Minibinder design against phosphohistidine phosphatase SixA

A leucine one place from the C terminus marks this site on SixA, a phosphohistidine phosphatase from a Micrarchaeota archaeon. Nearby lie a strand bearing lysines and tyrosines and a largely hydrophobic loop. All structures and binding effects described here are predicted by computation, not measured.

Target sequence: MEIYLVQHGEAKPEEEDTERPLSPRGMKETSDIAKKLSFVIQRIPNKIFHSPKLRARQTAEILAKSLNCKTGEIEGLKPLDDPSIIKDKLSSLDSSGTYFFVGHLPNLEKLSSLLLYGTSGKPFVAFRNSAPLCITHRDGTWKLKYYFLPELL

Starting 65-residue binder: QDLRRYELNATLFGEKFNVKIAVTEKGQLLLNIFDEYGDPDFALTGEQYQAIQEVAEKYVEKKEQ

The predicted pose of the binder on its target:
Amino acid sequence: MEIYLVQHGEAKPEEEDTERPLSPRGMKETSDIAKKLSFVIQRIPNKIFHSPKLRARQTAEILAKSLNCKTGEIEGLKPLDDPSIIKDKLSSLDSSGTYFFVGHLPNLEKLSSLLLYGTSGKPFVAFRNSAPLCITHRDGTWKLKYYFLPELL
Amino acid sequence: QDLRRYELNATLFGEKFNVKIAVTEKGQLLLNIFDEYGDPDFALTGEQYQAIQEVAEKYVEKKEQ
């Protein structure tokens, strides 16, 4: 199984729009990243899951357009959700599949640490908006495969 | 994107890595790690990633003294 953990794109501040949609910059950055990722990714994702927040749904929809796959809302990706919610759901997914999870910090930081280290107590991977962190389950453990950071390509 | 950027070559675990670093305004390190062939498609344990991150942190700390 390969999974991509994605912090939602840059959103408008609440004082500008209470629904906090993606900013123009957030939409552009997400679109540029999604296009570049489509040339690198080896498989069409089975699904792009997202949190119920508008900014996460919009990010997932931009990714899905470039990657030719469907989106769906899933429980466990809200900012303060327990990372074990998503971790436990991974066992019900296709073990040979590719999945995206669009969410928020600190949930994604804790989830990445829980998978890579077996503990969510101390996040060690810094997240960047719209940039997908790829982790893979290989030989009974989760491993970091790559981090698609637009500033460093 | 006006992030401070660094690059280093490191040998760890008997392997050669090219580590590209961006420093956020909050001082967090964003790492992009490549093998000696420039390929980002490899698998690191959490322990291996943390070791590379610690080398990168010391490198940036020294550069910004």

Every mutation is in the binder. Each round is compared with the parent, the best design so far, and its mutations are dropped unless the variant becomes the new parent.

1. Binder G46, in helix 1, hydrogen-bonds through its backbone to target Y117, which Q50 only grazes. Does G46->I/Q50->V retain, exceed or fall short of the parent's binding? It is predicted to fall short. I46 packs against target L116, Y117 and F124 but loses the hydrogen bond, while V50 brushes F124. A branched side chain may hold the helix too far off this surface.

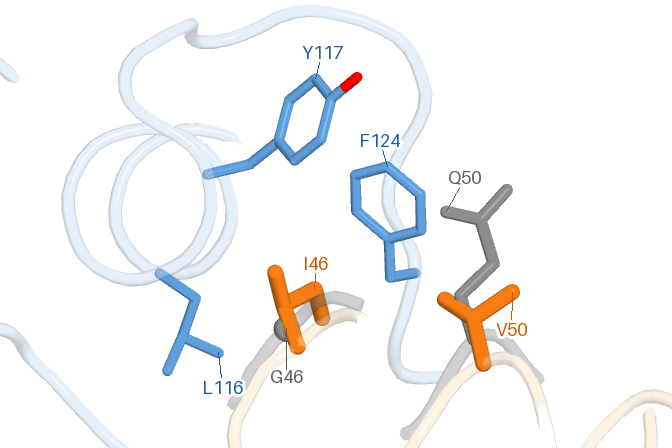
G46->I/Q50->V near target L116, Y117 and F124, with old side chains gray, new ones orange and target residues blue. Throughout, dashed lines are the polar contacts of just the one model drawn; the description keeps to bonds found in a majority of the models.

2. Loop residue F42 skims target L144 and K145, and L44 makes a backbone hydrogen bond with target L144. Would F42->L/L44->F tighten or loosen the grip? Likely neither, by prediction, so the parent stays. The contacts are unchanged, probably because main-chain pairing can accommodate either hydrophobic side chain.

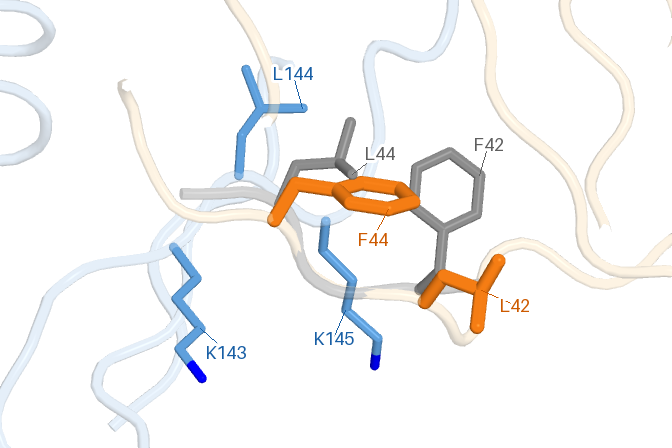
F42->L/L44->F beside target K143, L144 and K145.

3. K20, on strand 2, rests against target L152, while L31, on strand 3, lightly touches target Y147, L149 and L152. Does K20->M/L31->E weaken or strengthen binding? It sharply weakens predicted binding, and no reliable docking emerges. A carboxylate among these hydrophobic groups may be costly, though M20 could also be responsible.

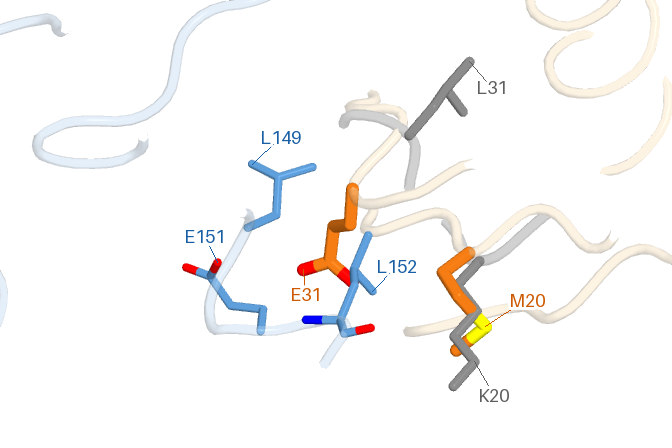
K20->M/L31->E laid onto the parent's pose, near target L149, E151 and L152.

4. On strand 3, L30 packs against target A126, R128 and L149. N32 contacts target L149 and L152 and hydrogen-bonds to the L152 backbone. Does L30->S/N32->A strengthen or weaken the complex? It greatly weakens the modelled complex, leaving the binder's position uncertain. Shortening both side chains probably removes much of the strand's packing surface.

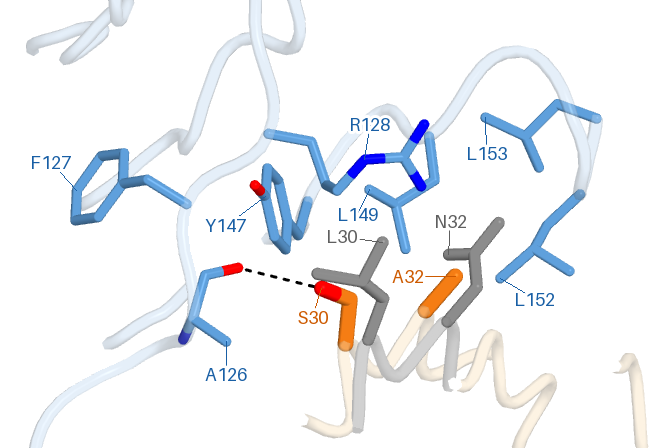
L30->S/N32->A near target A126, R128, L149 and L152.

5. N32 meets target L149 and L152, loop residue T45 grazes target K143, and G46 bonds to target Y117. How does N32->V/T45->Q/G46->M alter recognition? Predicted recognition worsens drastically, with no dependable binding mode. Valine cannot make asparagine's side-chain hydrogen bond, and methionine may crowd the helix, but their effects cannot be separated.

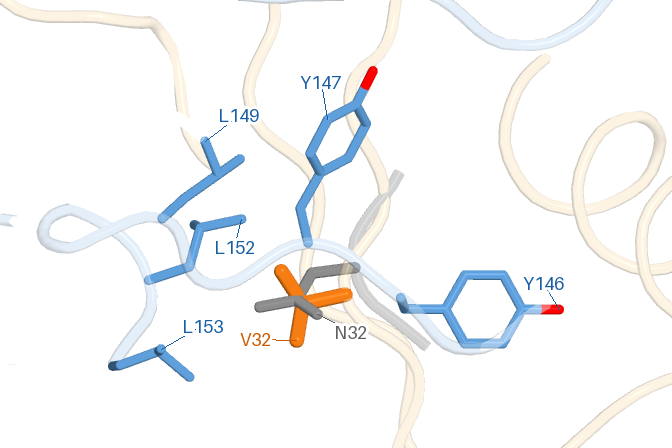
N32->V near target L149, L152 and L153.

6. R5, on strand 1, just reaches target E151, and Y49, in helix 1, lies against target F124, V125 and L144. What is the net effect of R5->V/Y49->E? A large net loss in computed binding. The variant cannot be placed with confidence. The likelier cause is replacing an aromatic ring with a charge in a hydrophobic patch.

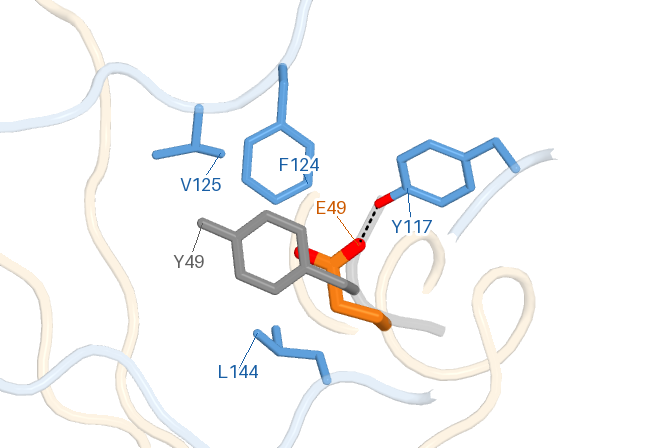
Y49->E near target Y117, F124, V125 and L144.

7. K20 leans on target L152, and loop residue P40 skims target K145 and Y146. Does K20->E/P40->S retain, exceed or fall short of the parent's binding? It is expected to fall far short, and no clear arrangement is found. Glutamate may be repelled by target E151, or serine may leave the loop too flexible.

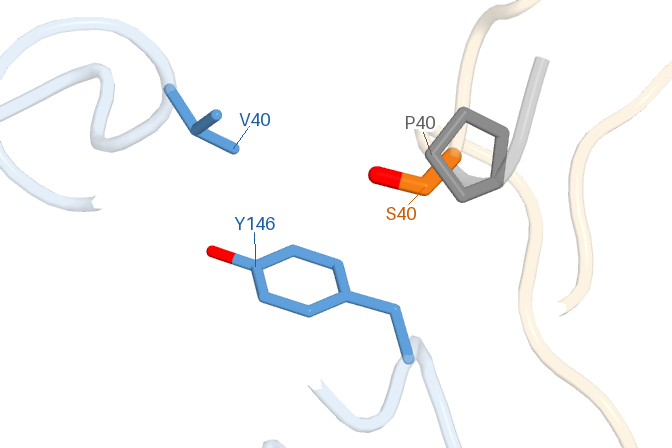
P40->S near target V40 and Y146.

8. R5 has only a glancing contact with target E151, while N32 touches target L149 and hydrogen-bonds to L152. Would R5->K/N32->M tighten or loosen the grip? It is predicted to tighten it, and this variant becomes the parent. K5 hydrogen-bonds to the target E151 backbone and packs against E151 and L152. M32 gives up asparagine's hydrogen bond but spans target L149, L152 and L153. A flexible, nonpolar chain plausibly suits this leucine cluster, although K5 may share the credit.

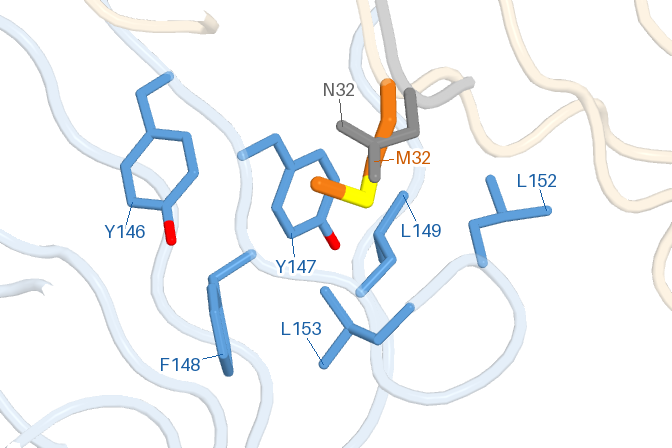
N32->M beside target L149, L152 and L153.

9. Loop residue D39 has no lasting target contact, P40 brushes target K145 and Y146, and Q50 brushes target Y117. Does D39->N/P40->M/Q50->K weaken or strengthen binding? It severely weakens predicted binding, and the docking becomes unreliable. Such sparse contacts do not explain the loss.

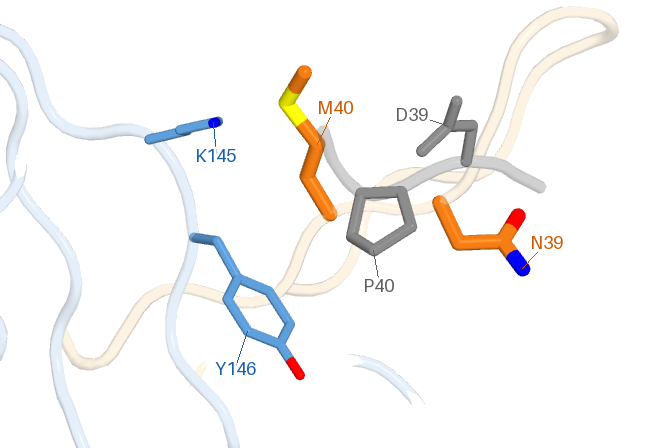
D39->N/P40->M laid onto the parent's pose, near target K145 and Y146.

10. K20 sits against target L152. On strand 3, L29 grazes target A126, and L30 contacts target A126, R128 and L149. Does K20->P/L29->Q/L30->A strengthen or weaken the complex? It weakens the computed complex greatly, leaving no trustworthy placement. Proline may disrupt strand 2, and alanine, like serine earlier, is probably too short to replace L30.

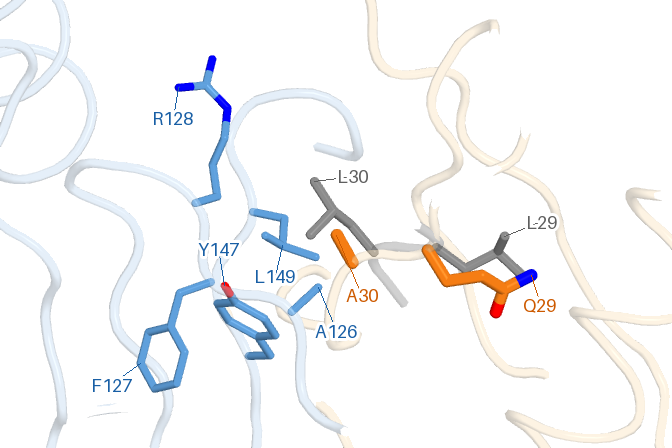
L29->Q/L30->A laid onto the parent's pose, near target A126, R128 and L149.

11. L31 lightly touches target Y147, L149 and L152, T45 skims target K143, and G46 bonds to target Y117. How does L31->T/T45->Y/G46->F alter recognition? Modelled recognition becomes much worse, and the binder finds no definite position. Two added rings may overfill the start of the helix, and threonine offers less hydrophobic surface than leucine.

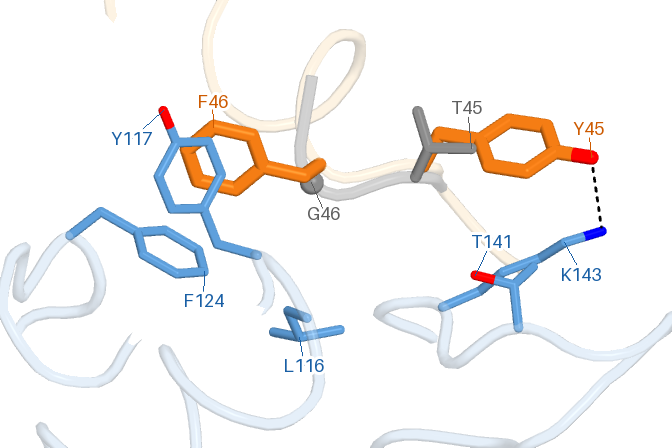
T45->Y/G46->F near target L116, Y117, F124 and K143.

12. G46 hydrogen-bonds to target Y117, which neighboring E47 scarcely reaches. What is the net effect of G46->L/E47->I? A heavy net loss in predicted binding, without a credible docking. Every variant with a larger residue at 46 has fared worse, suggesting little room there, though each carries other mutations.

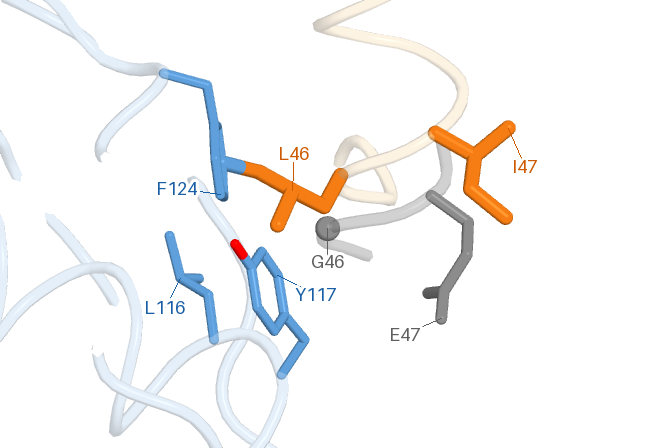
G46->L/E47->I near target L116, Y117 and F124.

13. L31 skims target Y147, L149 and L152, loop residue A43 packs against target K143, and Q50 grazes target Y117. Does L31->M/A43->D/Q50->K retain, exceed or fall short of the parent's binding? It is predicted to exceed it and becomes the parent. D43 keeps the K143 contact and forms a salt bridge with target R138. K50 meets target P123, and M31 keeps leucine's light contacts. Binder F42 gains a backbone hydrogen bond with target K145, while the contact of L3 with target E151 and the bond from G46 to Y117 disappear. An acid facing this basic patch is a plausible source of the gain, though it is not tested alone.

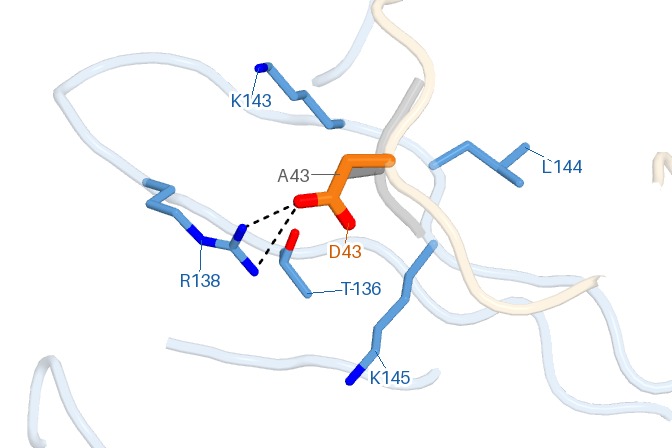
A43->D beside target R138, K143, L144 and K145.

14. M31 brushes target Y147, L149 and L152, M32 spans target L149, L152 and L153, and F42 pairs with the target K145 backbone. Would M31->I/M32->I/F42->Y tighten or loosen the grip? It loosens the predicted grip greatly. Yet all three positions keep their partners, and G46 regains its bond to target Y117, so the contacts do not explain the result. Isoleucine, like valine earlier, branches near the backbone and may fit position 32 poorly.

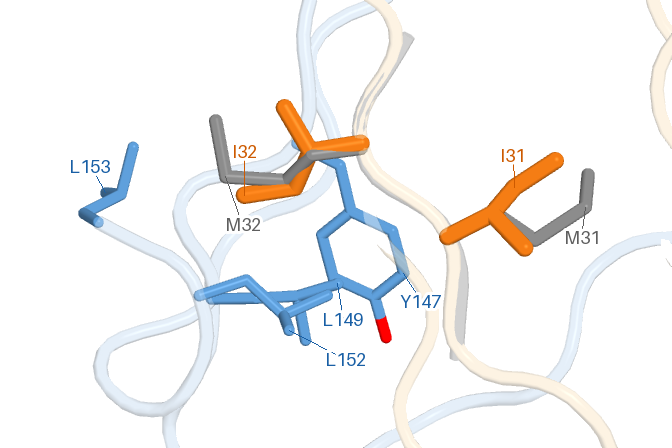
M31->I/M32->I near target Y147, L149, L152 and L153.

15. A22, on strand 2, touches target L152, and K50 touches target P123. Does A22->L/K50->M weaken or strengthen binding? It weakens predicted binding. L22 contacts target E151 and L152, and M50 lies against target Y117 and F124. Binder L30 adds target F127 and Y147, while T45 loses its packing on target K143. More contacts need not mean a better fit, and the added bulk may shift the binder unfavorably.

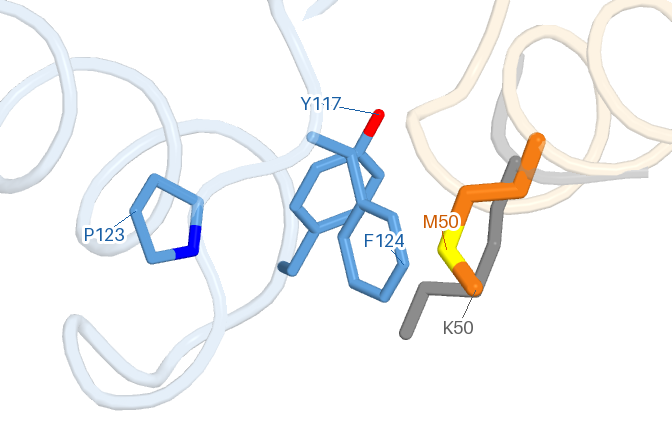
K50->M near target Y117, P123 and F124.

16. P40 only skims target K145 and Y146, and F42 shares a backbone hydrogen bond with K145. Does P40->M/F42->T strengthen or weaken the complex? It strengthens the modelled complex, and both mutations are kept. M40 reaches target V40, Y146 and F148, a hydrophobic patch suited to its long chain. T42 preserves the backbone bond, and D43 gains one with target L144 while losing its packing on K143. Threonine's preference for extended conformations may help this pairing. Since M40 and K50 both appear in round 9, that loss may reflect D39->N or the different surrounding residues.

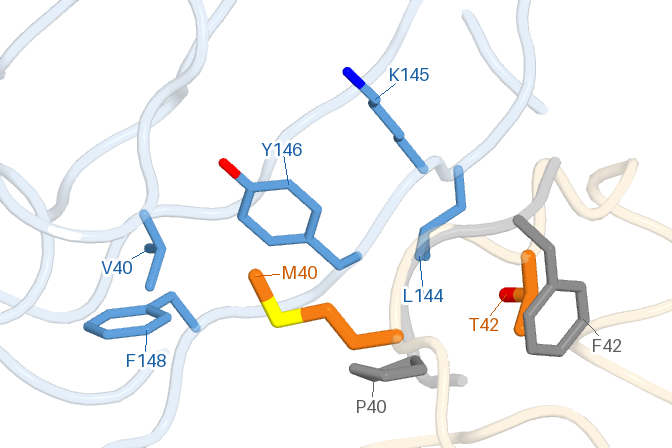
P40->M/F42->T beside target V40, L144, K145, Y146 and F148.

The best design comes from round 16 and carries R5->K/L31->M/N32->M/P40->M/F42->T/A43->D/Q50->K. Its interface is modelled with confidence, and it is predicted to bind far better than the starting design.

Final binder: QDLRKYELNATLFGEKFNVKIAVTEKGQLLMMIFDEYGDMDTDLTGEQYKAIQEVAEKYVEKKEQ

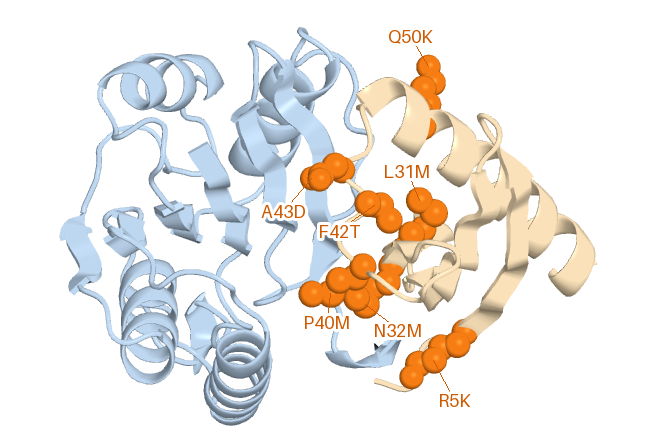
The final complex, with the target pale blue, the binder pale orange and side chains that differ from the start as orange spheres.

The predictions favor nonpolar cover for target L149, L152 and L153, with flexible methionine at binder position 32, supported by F34, small A22 and the lysines at 5 and 20. They favor leucine at 30 against target A126 and R128, and leucine or methionine at 31. Along the target strand, the preferred binder pairs its backbone at 42 to 44 with L144 and K145, offers acids at 41 and 43 to K145 and R138, and extends methionine at 40 toward V40, Y146 and F148. In the helix, the predictions favor glycine at 46 beside target Y117, an aromatic ring at 49 against V125 and L144, and K50 and Q53 next to F124.

With the caution that mutations always come in groups, the predictions argue against bulk at 22 or 46, short side chains at 30, short or beta-branched ones at 32, proline at 20, acids at 20, 31 or 49, and possibly the loss of D39.